The target is a bacterial PepSY domain-containing protein.

Target sequence: MARTLRTCAAALVTSAAIAFTALAEAKPSNKWRVEFDGGADSDGTIVLRITPQGGMPLDATIAITDGTGENSVAKAVVKALQEQLPEDGFHVERDDGEDVLIKKKRGSADFDLEVVSNTVKGVDIDLDRE

Starting nanobody, numbered sequentially like the target: QVQLQESGGGLVQAGGSLRLSCAASGTTSRIDRMGWYRQAPGKEREFVATITRGGKEYYADSVKGRFTISRDNAKNTVYLQMNSLKPEDTAVYYCAVSLGRSLWDLYWGQGTQVTVSS

Predicted complex (target, then binder):
């Protein structure tokens, strides 16, 4: 009677996880590109969060000094990610100046990537799944 | 080899609180991250919270502000304080730990049932 209607409403509550799916709009990928635009107009930090599917998140923190140019921002990010990510799970490289590529290695999972924070004035960050 | 023992689950009314515990035993020296996942009936297991050996805390958006994770490194025990519980928090809660720097190779407990009645 009313309990079957609540079961149907529970399925609609599962549909409210669509809003949670919207939060997970950043679909996991085996490769991400991080695009930087602009140079640093302040000291600051960039925090990137890497979350393997079915795994645990890691925040990588990159300190950037005022006056750092666009290509040097990318270089600093590559260095910080290579130091902070588990080496057996990820390959990180700079691509054509100001882009950073993050690729999973064989045996690890596709991963989600997000910008948790960016306090560096003048630097814009775009993430692209590939 | 690591063994995980969860406790603290149960039945609670909406708005109430529960505190989950998970003690790790065995070869615990390499444990880095300790945390909680949950699985509701008919759903995939989902991340709830994790805490690193250094104390950095991570939360799913759905529990931020209501749940607090903590750990006691001397006891190899992780805790989840769950406040302002809602019926949608009903699930089996699983303790999980990572070894070394791995983010994806996890050891799992057997789970503890949390039921939030409306």
């Amino acid at each position: 009677m009313a309990r079957t209607l609540r079961t149907c409403a529970a399925a609609l509550v599962t549909s409210a996880a669509i809003a949670f799916t919207a939060l997970a709009e950043a679909k996991p990928s085996n490769k991400w590109r991080v695009e930087f635009d602009g140079g640093a107009d302040s000291d600051g930090t960039i925090v990137l969060r890497i979350t393997p599917q079915g795994g645990m998140p890691l925040d990588a923190t990159i300190a950037i000094t005022d006056g750092t140019g666009e290509n040097s921002v990318a270089k600093a990010v590559v260095k910080a990610l290579q130091e902070q990510l588990p080496e057996d799970g990820f390959h990180v490289e700079r691509d054509d100046g100001e882009d950073v590529l993050i690729k999973k290695k064989r045996g690890s999972a596709d991963f989600d990537l997000e910008v948790v924070s960016n306090t560096v004035k003048g630097v814009d960050i775009d993430l692209d799944r590939e | 080899q690591v063994q995980l023992q969860e406790s603290g689950g149960g039945l609670v009314q909406a708005g109430g609180s529960l505190r989950l515990s998970c003690a790790a035993s065995g070869t615990t020296s390499r444990i880095d991250r300790m945390g909680w996942y949950r699985q509701a009936p008919g759903k995939e297991r989902e991340f709830v919270a994790t805490i690193t050996r250094g104390g950095k805390e991570y939360y799913a958006d759905s529990v931020k502000g209501r749940f607090t994770i903590s750990r006691d490194n001397a006891k190899n025990t992780v805790y989840l304080q769950m406040n302002s519980l809602k019926p949608e928090d009903t699930a089996v809660y699983y303790c999980a730990v990572s070894l070394g720097r791995s983010l994806w190779d996890l050891y799992w407990g057997q789970g503890t049932q949390v039921t939030v009645s409306s």

All structures and outcomes here were computed rather than measured, with each design judged at its predicted interface.

## Variant 1: G35L/Y58F

G35L/Y58F ranked far worse than the starting design and could not be docked reliably. In CDR2, Y58 had lain against target R49, P57, L58 and D59 and hydrogen-bonded to the D59 backbone, a bond phenylalanine's side chain cannot make. In CDR1, G35 had only grazed target M56, but leucine may have crowded a space that glycine left open.

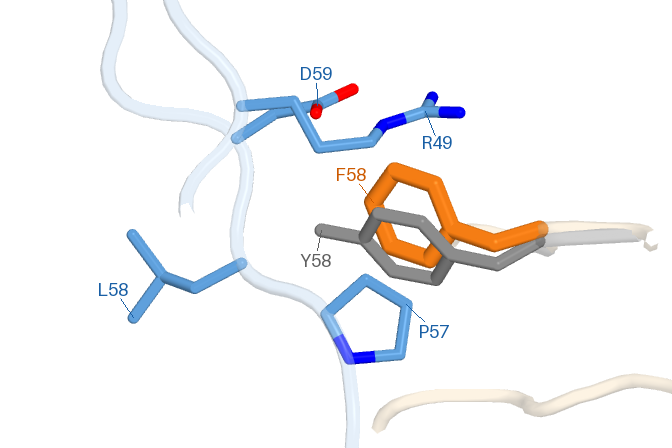
Y58F overlaid on the earlier pose, with the old side chain gray, the new one orange and target R49, P57, L58 and D59 blue. Here and below, any dashes link polar atoms that lie close in one sampled model; some don't hold up in repeat predictions, and the text doesn't count them.

## Variant 2: G35S/L106I

G35S/L106I also ranked far worse, with no dependable binding mode. L106, in CDR3, had rested on target M56. Isoleucine branches closer to the backbone and may have fitted that methionine poorly, or even a serine may have been too much at position 35.

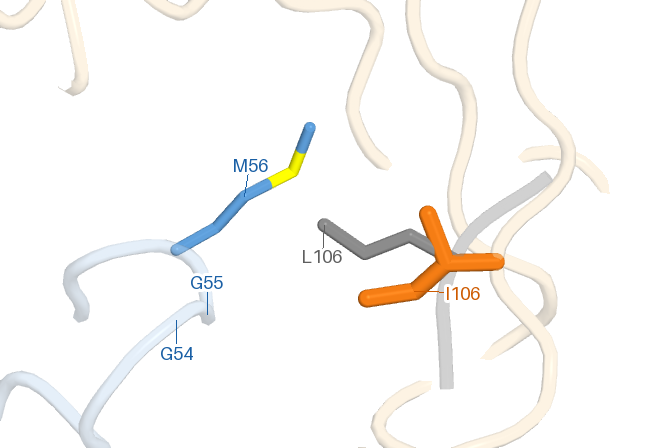
L106I overlaid on the earlier pose, near target G54, G55 and M56.

## Variant 3: R101M/L106I

With R101M/L106I, the design ranked far worse and its placement became uncertain. R101, in CDR3, had packed against target P86 and hydrogen-bonded to the backbone of E83, Q84 and L85, where a helix gives way to a loop. Methionine's side chain cannot donate such bonds, though L106I may have shared the blame.

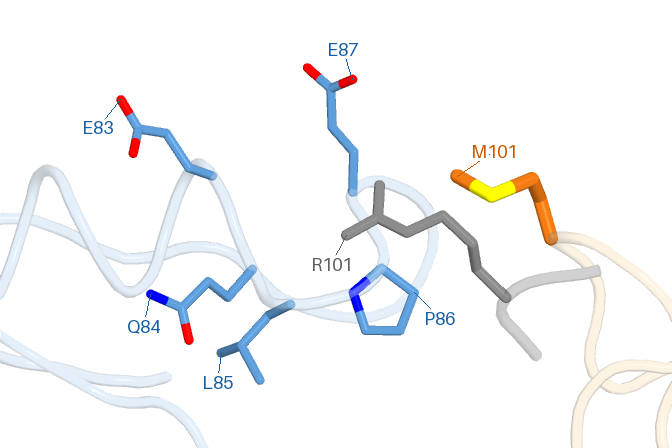
R101M overlaid on the earlier pose, beside target residues E83 to E87.

## Variant 4: R53S/Y58I

R53S/Y58I ranked better and became the best design so far. Binder position 53, in CDR2, had no persistent contact before or after. I58 gave up tyrosine's hydrogen bond and its reach to target R49 but still packed against P57, L58 and D59, suggesting that a compact hydrophobic group sufficed along this strand.

Binder K56 traded its packing and salt bridge with target D59 for a bond to that residue's backbone. Binder L106 gained contact with target G55, while binder R33 lost its bond to the target P57 backbone. Neither substitution could be credited alone.

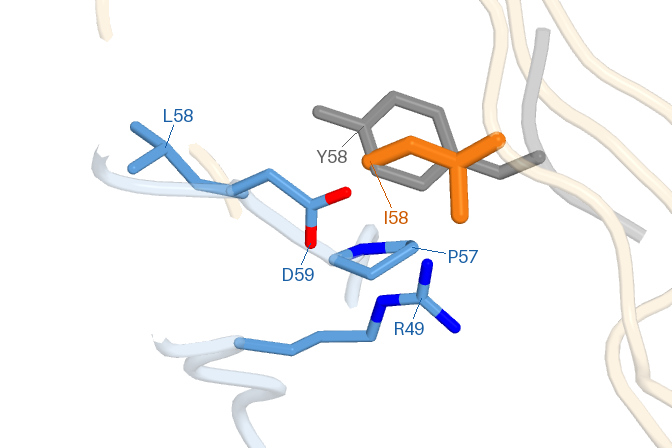
Y58I beside target R49, P57, L58 and D59.

## Variant 5: D32E/S98A

Adding D32E/S98A gave a design that ranked better again, and both were kept. Position 32, in CDR1, still made no lasting contact, and position 98, in CDR3, still only brushed target M56. Alanine may have suited that nonpolar neighbor, but the contacts did not explain the gain.

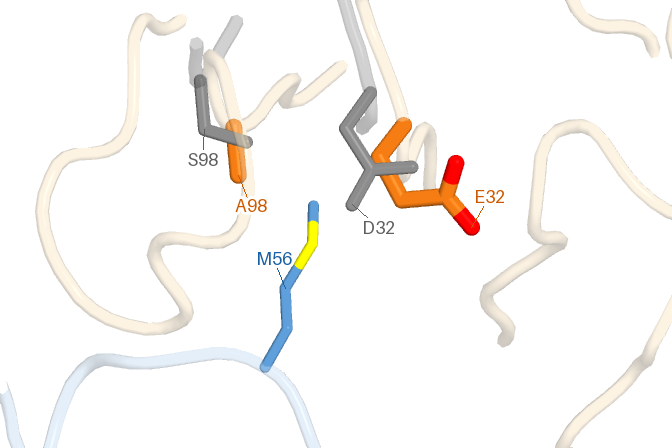
S98A and D32E, shown with target M56.

## Variant 6: T50F/L103S

T50F/L103S ranked far worse than the best design so far, leaving no trustworthy pose. L103, in CDR3, had nestled among target P52, L58 and P86 while its backbone hydrogen-bonded to that of M56. Serine offers little to such a hydrophobic patch. In CDR2, T50 had already been touching target M56, so phenylalanine may have been too large there.

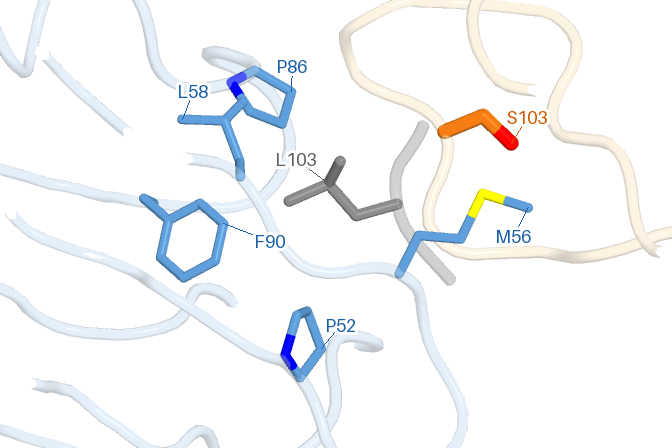
L103S overlaid on the earlier pose, among target P52, M56, L58, P86 and F90.

## Variant 7: I58K/L103F

The I58K/L103F variant ranked far worse and was not placed with confidence. Lysine put a charge where isoleucine had packed against target P57, L58 and D59. Phenylalanine kept binder position 103 hydrophobic, but its rigid ring may not have fitted between target P52, L58 and P86.

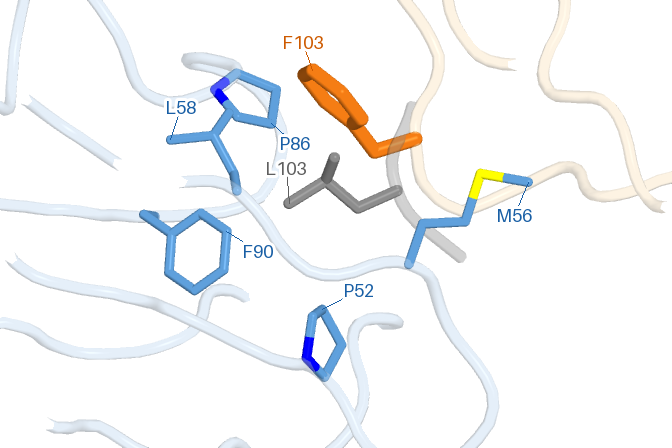
L103F overlaid on the earlier pose, among target P52, M56, L58, P86 and F90.

## Variant 8: R101K/L103A

R101K/L103A ranked far worse. K101 kept the positive charge but lost all of arginine's bonds to the target backbone, only skimming P86, E87 and D88. A103 lost leucine's packing and its backbone bond with target M56, and binder W104 came away from target P86. Arginine's branched array of donors and leucine's bulk may both have mattered.

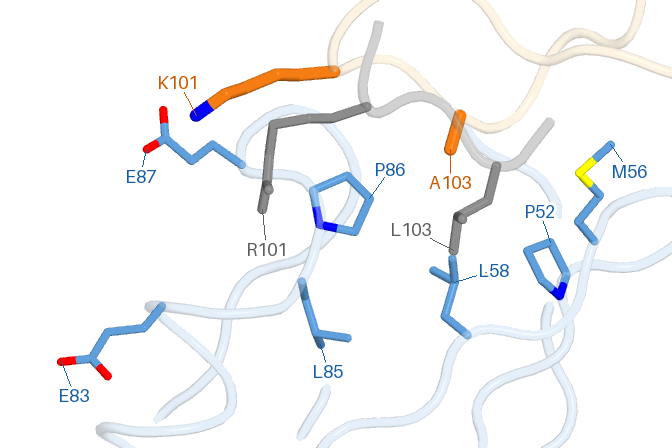
L103A and R101K with target P52, M56, L58, E83, L85, P86 and E87.

## Variant 9: R101S/L106F

Combining R101S with L106F produced a design that ranked far worse. F106 still covered target G55 and M56, whereas the short S101 no longer bonded to the E83–L85 backbone and scarcely reached P86. Binder W104 also lost target P86, and binder R33 lost target L58. The missing arginine seemed the likelier cause.

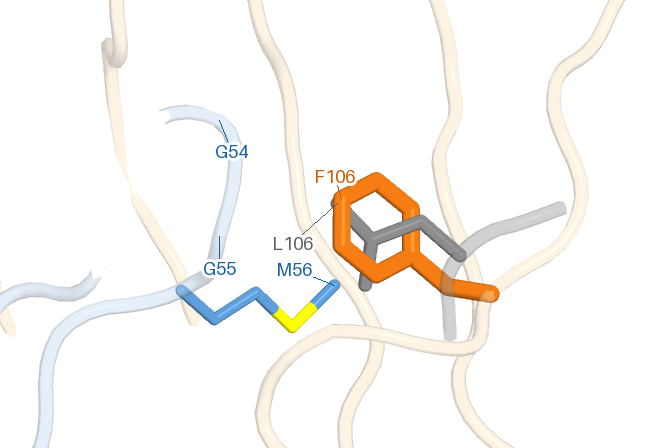
L106F beside target G54, G55 and M56.

## Variant 10: R33V/I58Y

R33V/I58Y ranked far worse, and the predicted complex was unreliable. R33, in CDR1, had lain against target M56 and L58, which a short, branched valine may have been unable to cover. Tyrosine at binder position 58 had been compatible with binding in the starting model, so suspicion fell more on R33V.

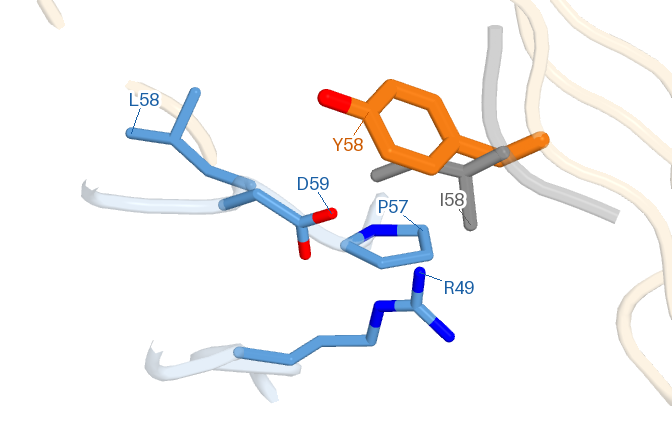
I58Y beside target R49, P57, L58 and D59.

## Variant 11: R30S/A98D

R30S/A98D ranked far worse. Position 30, in CDR1, had no regular contact either way, and D98, like alanine, only grazed target M56, yet the pose shifted. Binder R101 exchanged its bonds to the target E83 and Q84 backbone for a salt bridge with D88. Binder L103 gained target F90, and binder R33 lost target L58. A carboxylate beside the nonpolar methionine may have prompted the move.

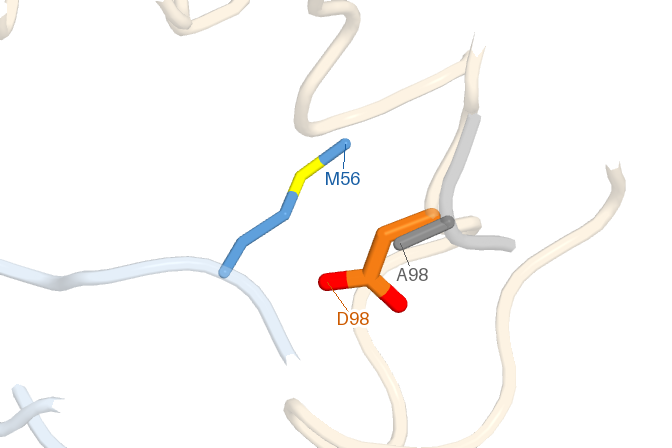
A98D near target M56.

## Variant 12: R33H/V97L

R33H/V97L ranked better, making this the best design so far. H33 touched target M56 and L58 more lightly than arginine had, and L97, in CDR3, remained at the fringe of M56. That methionine gained packing from binder L103 and lost it from framework Y37. The pair may have helped indirectly, by adjusting how CDR3 sat around it.

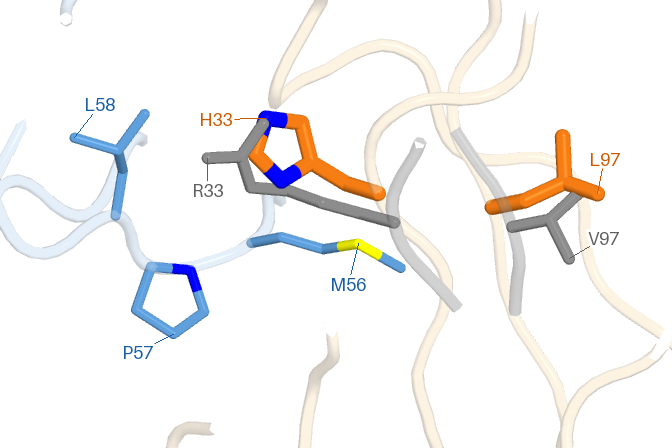
R33H and V97L with target M56, P57 and L58.

## Variant 13: I58V/L97S

Against this new design, I58V/L97S ranked far worse. V58 kept isoleucine's contacts with target P57, L58 and D59, and S97 still just brushed M56. The losses lay elsewhere in CDR3: R101, L103 and W104 let go of target Q84, M56 and P86, respectively. Leucine at position 97 may therefore have been supporting the loop.

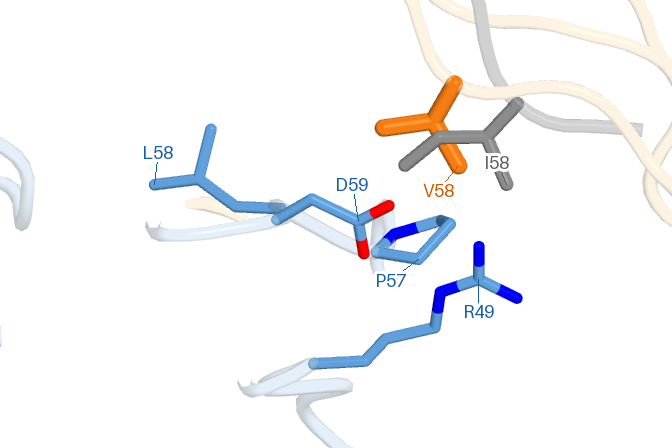
I58V beside target R49, P57, L58 and D59.

## Variant 14: I58V/L106Y

I58V/L106Y likewise ranked far worse, with no well-defined pose. Valine shortened the side chain facing target P57, L58 and D59, while tyrosine replaced the leucine lying on target G55 and M56. Since both V58 and F106 had kept their contacts in earlier variants, tyrosine's extra length and hydroxyl were plausible culprits.

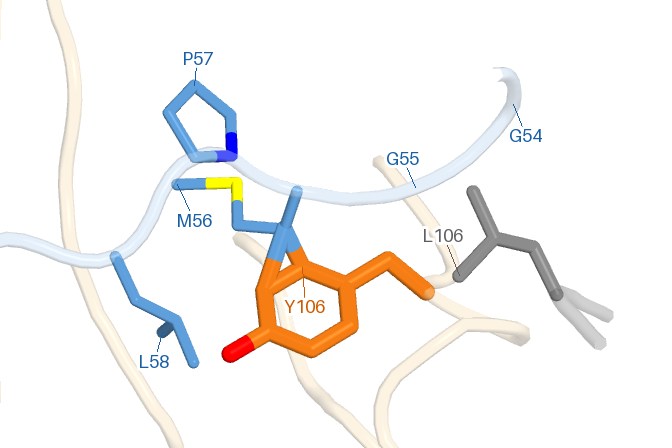
L106Y with target residues G54 to L58.

## Variant 15: I58V/R101Y

I58V/R101Y ranked worse. V58 now packed only against target D59, and binder T50 lost target P57. Y101 made neither of arginine's remaining bonds, to the target Q84 and L85 backbone, and hardly met P86. The decline was smaller than in the other I58V variants, suggesting that L97S and L106Y had added to those losses.

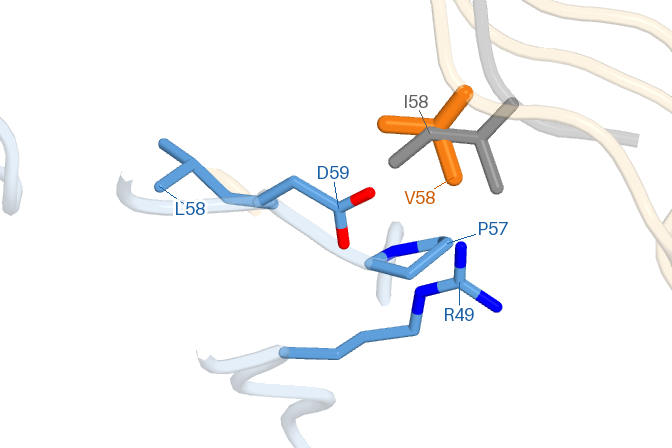
I58V with target R49, P57, L58 and D59.

## Variant 16: M34L/W104H

M34L/W104H ranked far worse and yielded no convincing complex. M34, in CDR1, had been marginal to target M56, whereas W104 had spread across target loop residues P86, G89 and S108. The smaller, more polar histidine probably covered that surface poorly, although M34L could also have disturbed the nanobody's core.

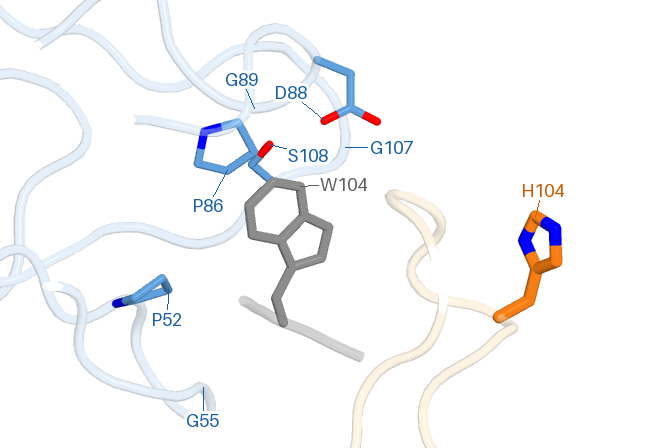
W104H overlaid on the earlier pose, near target P52, P86, G89 and S108.

## Variant 17: G35L/W104N

G35L/W104N ranked far worse, again without a reliable placement. Asparagine removed the broad ring that had covered target P86, G89 and S108, and leucine added bulk near target M56. Every variant that replaced binder G35 or W104 had lost a clear pose, so either substitution could have been responsible.

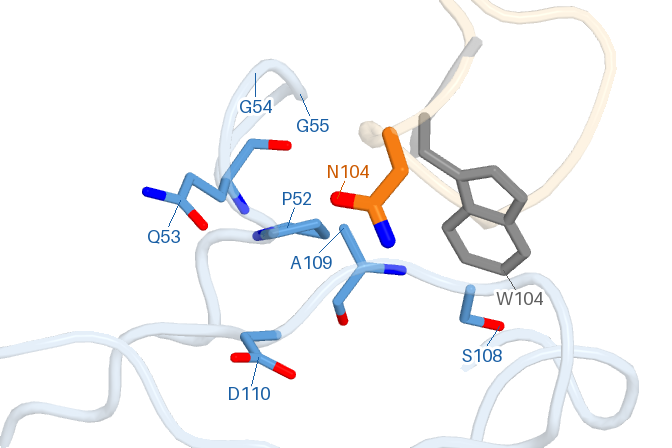
W104N overlaid on the earlier pose, near target P52, G55 and S108.

## What the predictions favor

The best design overall was variant 12, which carried D32E/R33H/R53S/Y58I/V97L/S98A. It ranked far better than the start and had a confidently predicted interface.

Final sequence: QVQLQESGGGLVQAGGSLRLSCAASGTTSRIEHMGWYRQAPGKEREFVATITSGGKEIYADSVKGRFTISRDNAKNTVYLQMNSLKPEDTAVYYCALALGRSLWDLYWGQGTQVTVSS

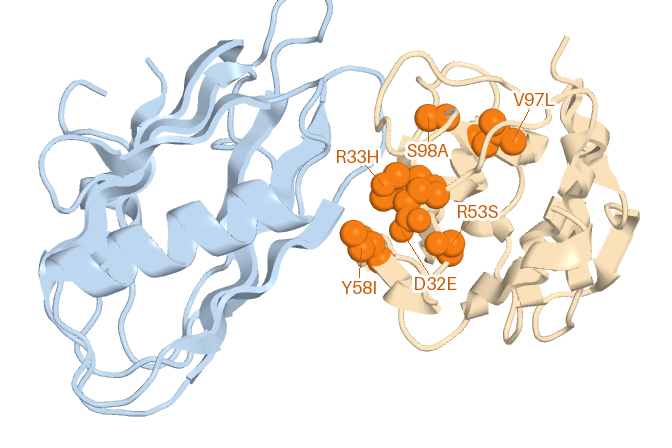
The final complex, with the target pale blue, the binder pale orange and side chains that differ from the start as orange spheres.

The predictions favored hydrophobic packing around target G55–D59 and P86, supported by hydrogen bonds to the target's backbone. In CDR3, that meant arginine at 101 to bond with target Q84 and L85, and leucine at 103 to fill the patch formed by P52, M56, L58 and P86. It also meant tryptophan at 104 over target P86, G89 and S108, and leucine at 106 on G55 and M56. Binder I58, T50 and F47 converged on target P57, while binder Y37 bonded to the target G55 backbone.

Near target M56, the favored binder had histidine at 33, glycine at 35 and nonpolar residues at 97 and 98. The predictions argued against crowding that methionine, putting serine at 97 or aspartate at 98, and replacing R101, L103, W104 or L106, even with similar residues. Because substitutions always came in pairs, each single-position preference remained an inference.